Q: What surface of the target does the binder cover?

A: The target is a helix-turn-helix protein. A 93-residue minibinder lays its second and fourth helices across a hydrophobic patch in the target's C-terminal half, bordered by acidic and basic side chains. All structures and binding effects here come from computation and would need testing in the laboratory.

Q: The target sequence is: MLNRALFKAELVKNGYTFKSMANEIGISERTFSTRVKTGDFGSSEIDIMVDRLHIKDPRPVFFAQLVT

The starting binder is: MKEAYRRFLKLIEEVAKEEGGGDPKLERKYLRKLRKHARLFYRIAEYEQSQKPLSEREARRVSRRALRAALRTLVTGSFYDAIVAFFRVLKAA

Backbone model:
Amino acid sequence: MLNRALFKAELVKNGYTFKSMANEIGISERTFSTRVKTGDFGSSEIDIMVDRLHIKDPRPVFFAQLVT
Amino acid sequence: MKEAYRRFLKLIEEVAKEEGGGDPKLERKYLRKLRKHARLFYRIAEYEQSQKPLSEREARRVSRRALRAALRTLVTGSFYDAIVAFFRVLKAA
Repeated sequence: MLNRALFKAELVKNGYTFKSMANEIGISERTFSTRVKTGDFGSSEIDIMVDRLHIKDPRPVFFAQLVT
Repeated sequence: MKEAYRRFLKLIEEVAKEEGGGDPKLERKYLRKLRKHARLFYRIAEYEQSQKPLSEREARRVSRRALRAALRTLVTGSFYDAIVAFFRVLKAA
């Protein structure tokens, strides 16, 4: 489950927009917006974003149900 | 390239071989399923185990068990369910 608020905060903190992050992971901005709404990012997409956003623990952002 | 990641990839190979039960077609299938998500599994394991005072032997044993759980879930379920299964084993250790 994607924590959308935290995800958007991480993008802003690291100087990314939906457009620029979509470019980093190799998908269209439209596809990226759909992924954010559904929370259905693939593992390679998550791996790239974790690297670019300097995330040490991917759980709070991408697997929020595991944090509690 | 980090030596720890290479050891993790080797662990994936061992798990795929064990779960394949001597069937080379099944072994290749399982290897492909695990390798597709290997980098993410590695990141989760690296972070979780850096937070715990486990010996390298204990950490490797736990990672092997987590990969087995993830693989069994990948056979019938989604990558998302496999990440959940992987993580629950790491957390319980």

The first mutant combines His37Ile, Arg39Gln and Tyr47Met. What happens?

A: In the binder, all three sit on helix 2. His37 hydrogen-bonds to target Ser43, Arg39 forms a salt bridge with target Asp47, and Tyr47 rests against target Lys56 and Asp57. The mutant is a far poorer predicted binder, with no reliable docking arrangement. Giving up a hydrogen bond, a charge pair and an aromatic ring together may be too much, though no single swap can be blamed. The starting design remains the incumbent.

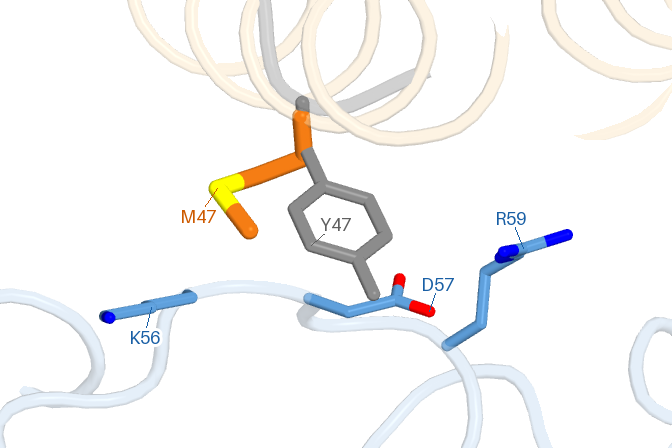
Tyr47Met is overlaid on the earlier pose near target Lys56, Asp57 and Arg59, with the old side chain gray, the new one orange and target residues blue. Only one of the repeated predictions is pictured each time, with dashes for its possible hydrogen bonds; the text counts only contacts that most of the models share.

Q: What about Phe79Ile?

A: Binder Phe79, on helix 4, lies against target Ser43, Ile46 and Phe63. The swap is predicted to impair binding and is dropped. The placement becomes uncertain, perhaps because a short, beta-branched side chain cannot fill the space the ring occupied.

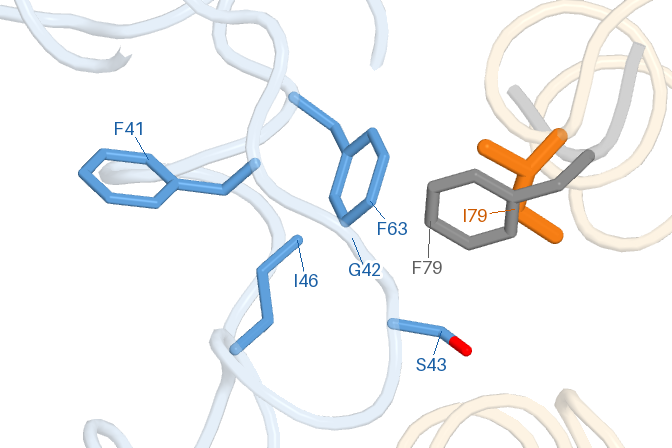
Phe79Ile is shown with target Phe41, Gly42, Ser43, Ile46 and Phe63.

Q: And Arg39Lys with Thr73Val and Ile83Val?

A: Binder Arg39 pairs with target Asp47, Ile83 on helix 4 touches target Phe63, and Thr73 on helix 3 has no lasting contact. This mutant comes out ahead in the prediction and becomes the incumbent. Lys39 still touches Asp47 but makes its salt bridge to target Asp51, which binder Arg43 now also reaches. Val83 keeps the Phe63 contact, while binder Leu40 trades target Ile46 for Pro58. Better pairing with the acidic edge may help, but the swaps cannot be separated.

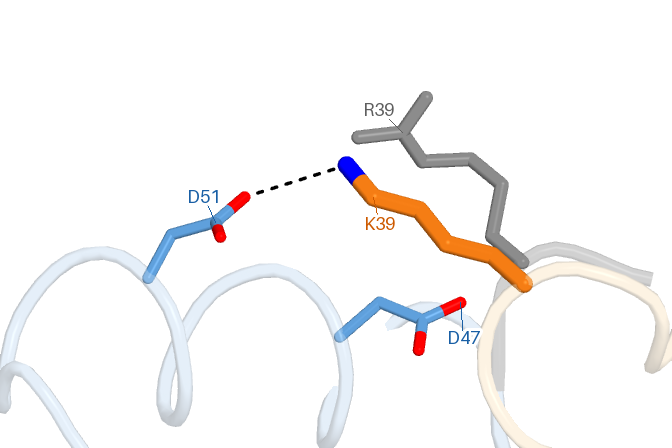
Arg39Lys is shown with target Asp47 and Asp51.

Q: How does His37Asn fare?

A: Binder His37 both hydrogen-bonds to and leans on target Ser43. The mutant is a poorer predicted binder and is set aside. Asn37 retains the hydrogen bond without the packing, and the salt bridges from binder Lys39 to target Asp51 and binder Arg43 to target Asp47 disappear. Binder Tyr80 moves its hydrogen bonding from the backbone of target Met1 to that of Gly39 and Phe41. The histidine ring may help seat helix 2 against the acidic edge.

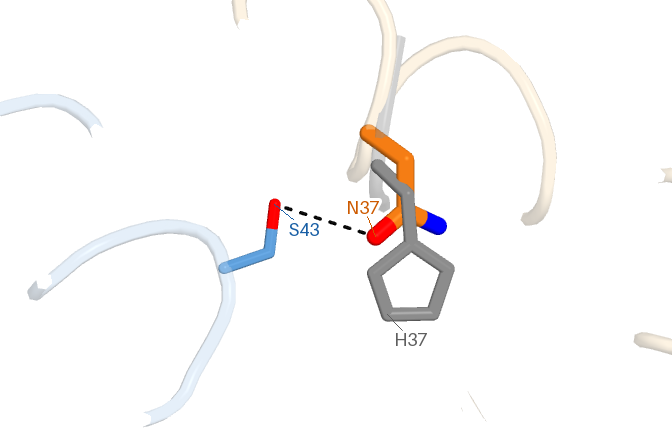
His37Asn is shown with target Ser43.

Q: What does Tyr47Phe do?

A: It removes the hydroxyl from the binder ring lying on target Lys56 and Asp57. The swap is predicted to improve binding greatly, giving a new incumbent. Phe47 keeps the same partners, and binder Tyr80 leaves target Met1 for the backbone of Gly39 and Phe41. The hydroxyl may have been costly to bury without a partner. The contacts don't explain so large a gain, since Tyr80 shifted similarly with His37Asn.

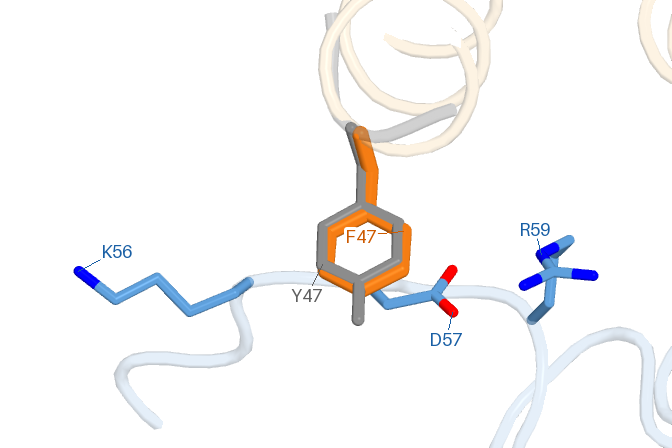
Tyr47Phe is shown with target Lys56, Asp57 and Arg59.

Q: Suppose Arg43Tyr, Glu48Lys and Tyr80Leu come together?

A: Binder Arg43, on helix 2, bridges to target Asp47 and Asp51 and lies on Val50. Binder Glu48 only grazes target Arg59. Binder Tyr80, on helix 4, has those backbone hydrogen bonds and touches target Asp40 and Phe63. The mutant comes out far behind in the prediction, without a dependable pose, and is discarded. Plausibly it suffers from losing the salt bridges and hydrogen bonds while placing a positive charge near Arg59, but each swap's share is unknown.

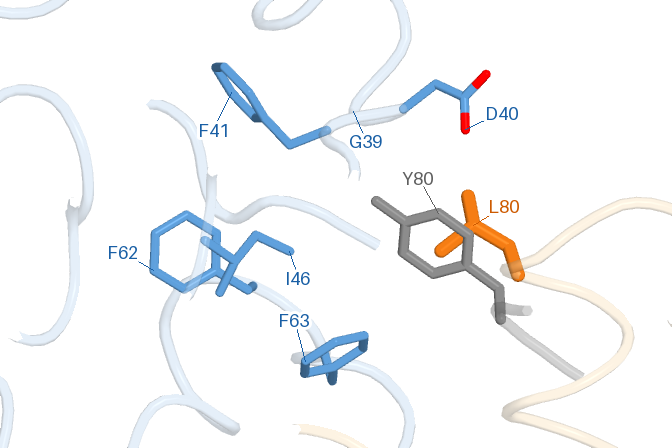
Tyr80Leu is shown with target Gly39, Asp40, Phe41, Ile46, Phe62 and Phe63.

Q: What about Phe79Met?

A: The binder's Phe79 still sits against target Ser43, Ile46 and Phe63. This mutant is a better predicted binder and takes over as incumbent. Met79 touches target Gly42, Ser43 and Phe63, and binder Leu40 regains target Ile46. Set beside the isoleucine result, this suggests that the site needs reach rather than a ring, and that a flexible, unbranched chain fits well.

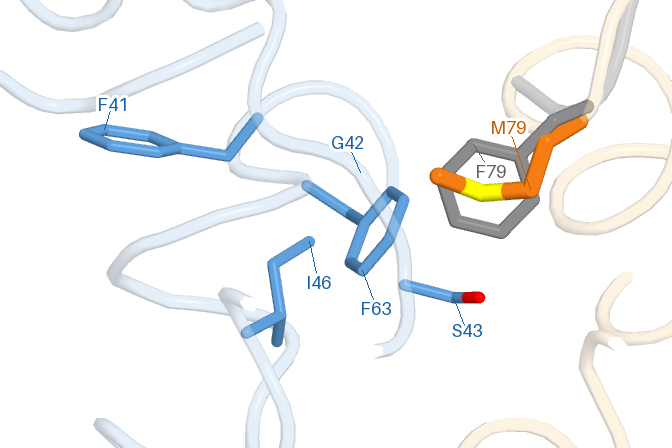
Phe79Met is shown with target Phe41, Gly42, Ser43, Ile46 and Phe63.

Q: And Glu48His, Leu71Val, Val84Glu and Phe87Trp together?

A: Binder Glu48 brushes target Arg59, and Leu71 on helix 3 makes no regular contact. On helix 4, Val84 touches target Leu66, and Phe87 touches both Arg59 and Leu66. The combination is predicted to improve binding, so all four swaps are kept. His48 and Val71 have no consistent partners, and Glu84 stays on Leu66. Trp87 preserves the old ring's contacts and adds a hydrogen bond to the Leu66 backbone. Its indole NH, which phenylalanine lacks, is a plausible contributor, though not tested alone.

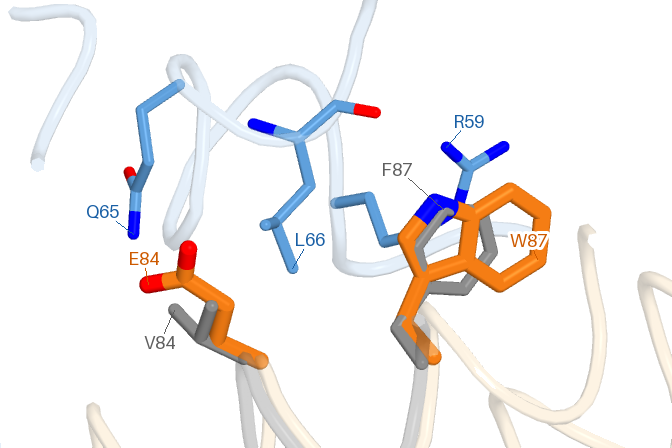
Phe87Trp and Val84Glu are shown with target Arg59, Gln65 and Leu66.

Q: Does Glu84Asp matter?

A: It shortens the binder side chain resting on target Leu66. Predicted binding is essentially unchanged, and the incumbent stands. Asp84 still touches Leu66, so the exact length seems unimportant.

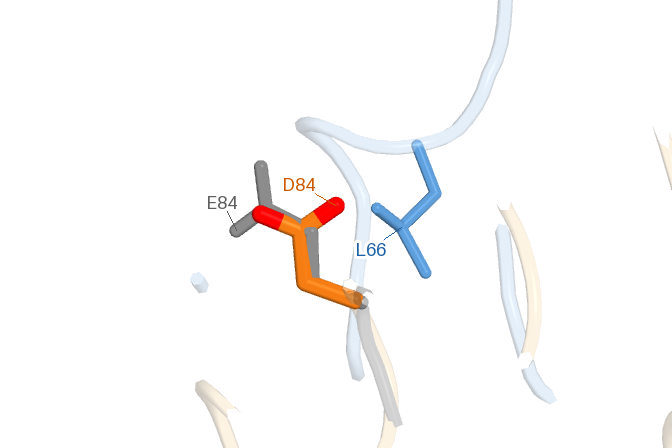
Glu84Asp is shown with target Leu66.

Q: What about Lys39Gln?

A: In the incumbent, binder Lys39 lies against target Asp47 with no persistent salt bridge. The mutant comes out about level in the prediction and is not adopted. Gln39 keeps that contact, although binder Arg43 loses target Pro58 and binder Ile44 loses target Arg59. The charge at this position appears dispensable here.

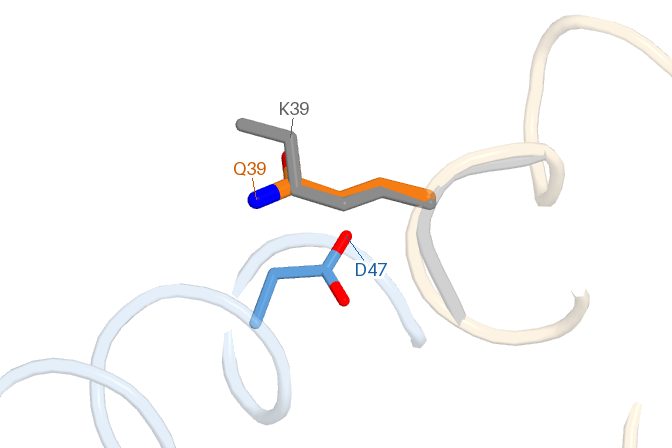
Lys39Gln is shown with target Asp47.

Q: And Lys39Ser?

A: This puts a much shorter side chain where binder Lys39 meets target Asp47. It comes out behind in the prediction, so lysine stays. Ser39 touches and hydrogen-bonds to Asp47, but the Pro58 and Arg59 contacts vanish as with glutamine, and binder Arg43 also loses its salt bridge to target Asp51. A longer side chain may help keep Arg43 in position.

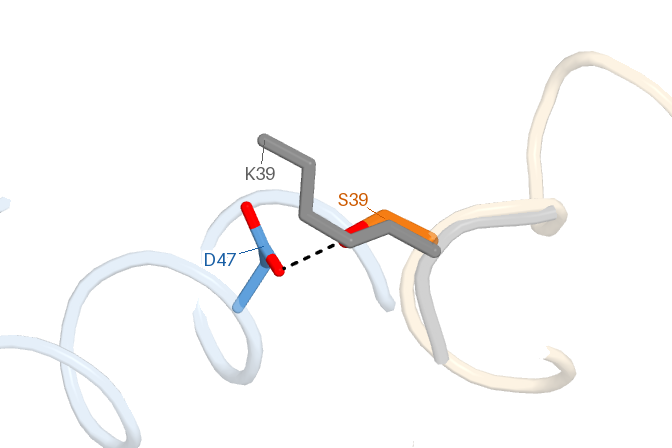
Lys39Ser is shown with target Asp47.

Q: What happens with Arg43Glu?

A: Binder Arg43 pairs with target Asp47 and Asp51 and lies across Val50 and Pro58. The swap is predicted to impair binding severely and is rejected. No trustworthy pose emerges, most likely because a negative charge facing the aspartates turns attraction into repulsion.

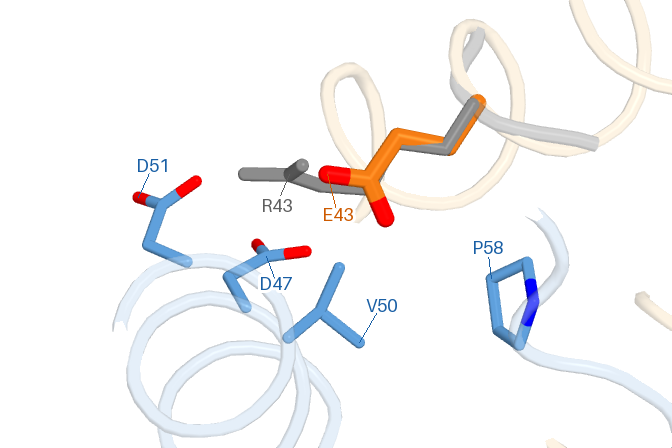
Arg43Glu is overlaid on the earlier pose with target Asp47, Val50, Asp51 and Pro58.

Q: How about Arg57Glu, Gly77Ser and Phe86Leu?

A: These binder positions, on helix 3, a loop and helix 4 respectively, have no sustained contact with the target. The mutant is neither a better nor a poorer predicted binder, and the incumbent holds. The new side chains also stay clear, probably explaining the tie, although the backbone of binder Leu40 gains a hydrogen bond to target Asp47.

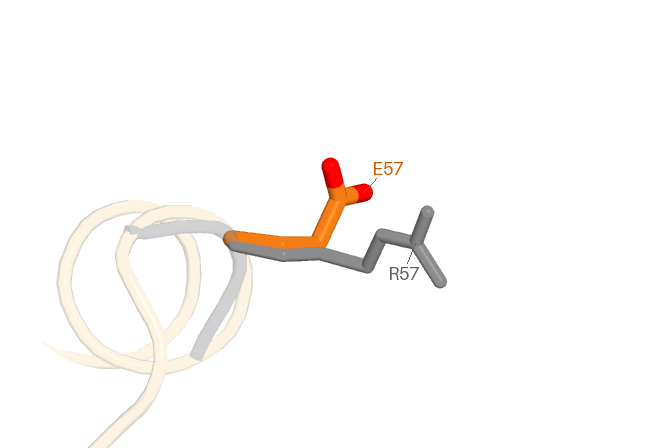
Arg57Glu is shown, with no target residue near enough to draw.

Q: And Arg43Glu combined with Phe47Leu, Val83Ile and Glu84Asp?

A: Binder Arg43 holds the target's aspartate pair, Phe47 covers target Lys56 and Asp57, Val83 meets target Phe63, and Glu84 meets target Leu66. This is a much poorer predicted binder, with no settled placement, and is not kept. Arg43Glu did comparable damage alone, so it could account for the result, which says little about the other swaps.

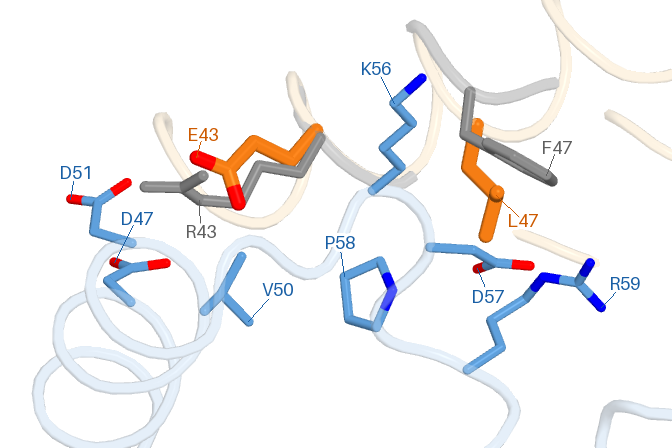
Arg43Glu and Phe47Leu are overlaid on the earlier pose with target Asp47, Val50, Asp51, Lys56, Asp57, Pro58 and Arg59.

Q: What about Lys10Arg, Ala59Arg and Ser63Asn?

A: Binder Lys10 is on helix 1 and the others on helix 3, none in regular contact with the target. Predicted binding hardly moves, leaving the incumbent in place. The replacements don't engage the target either, which is probably why they are tolerated.

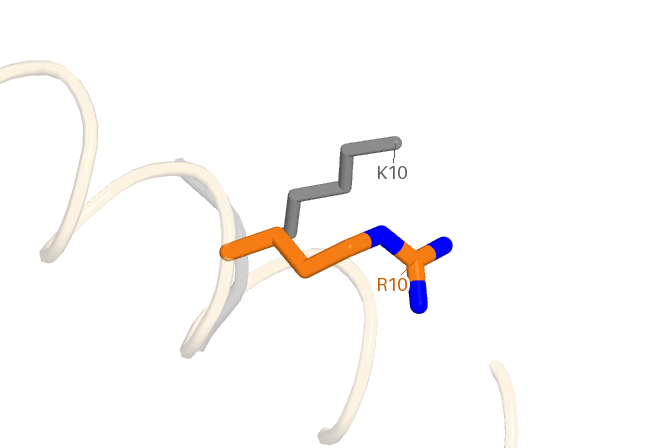
Lys10Arg is shown, with no target residue within drawing range.

Q: And Leu40Met, Arg43Trp and Phe47Gly?

A: All lie along binder helix 2. Leu40 touches target Ser43, Pro58 and Phe63, Arg43 pairs with the aspartates, and Phe47 lies on target Lys56 and Asp57. The mutant falls far behind in the prediction and is dropped, its docking too uncertain to read. Tryptophan cannot form salt bridges, and glycine removes the ring and tends to destabilize helices, so several causes are possible.

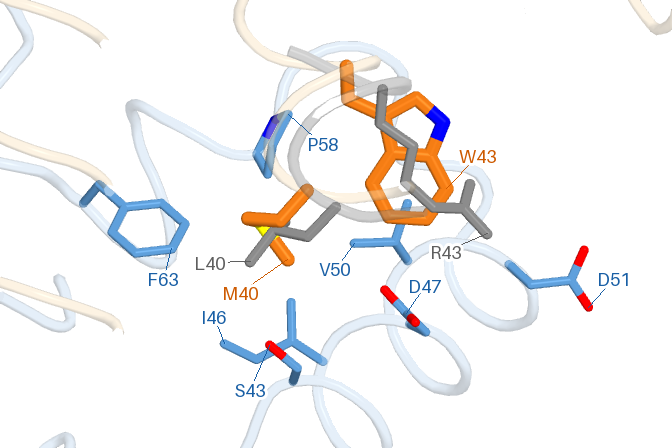
Leu40Met and Arg43Trp are shown with target Ser43, Ile46, Asp47, Val50, Asp51, Pro58 and Phe63.

Q: Which design is best overall?

A: The one carrying Arg39Lys, Tyr47Phe, Glu48His, Leu71Val, Thr73Val, Phe79Met, Ile83Val, Val84Glu and Phe87Trp. It is a far better predicted binder than the start, with a confidently modelled interface.

Its sequence is: MKEAYRRFLKLIEEVAKEEGGGDPKLERKYLRKLRKHAKLFYRIAEFHQSQKPLSEREARRVSRRALRAAVRVLVTGSMYDAVEAFWRVLKAA

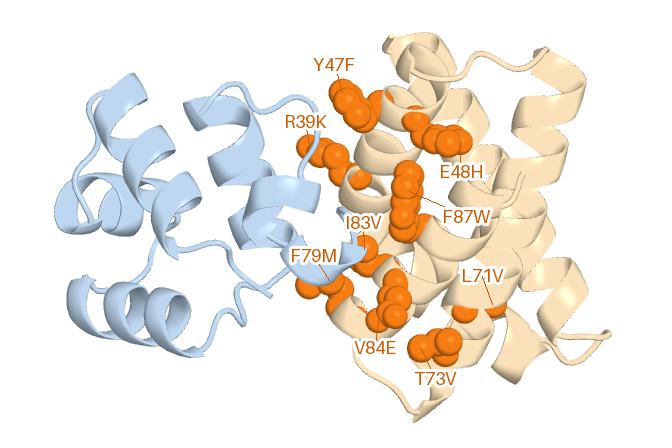
The final complex has the target in pale blue, the binder in pale orange and the side chains that differ from the start as orange spheres.

Q: So what does this target want from a binder?

A: On binder helix 2, the predictions favor arginine at 43 facing target Asp47 and Asp51, histidine at 37 against target Ser43, and phenylalanine over tyrosine at 47. Position 39 suits a long polar side chain, either lysine or glutamine. Leu40 and Ile44 supply hydrophobic contact around target Pro58, though neither was varied alone.

On helix 4, they favor flexible methionine at 79, beside Tyr80 and Val83 on target Phe63, with Tyr80 also hydrogen-bonding to the target backbone. Trp87 offers both a ring and a hydrogen-bond donor at target Leu66, and position 84 takes either acidic residue. Support for Tyr80, Val83 and Trp87 comes from contacts and combined swaps only.

The predictions argue against isoleucine at binder position 79, asparagine at 37, serine at 39 and, above all, a negative charge at 43. Every mutant that gave up Arg43 is a far poorer predicted binder.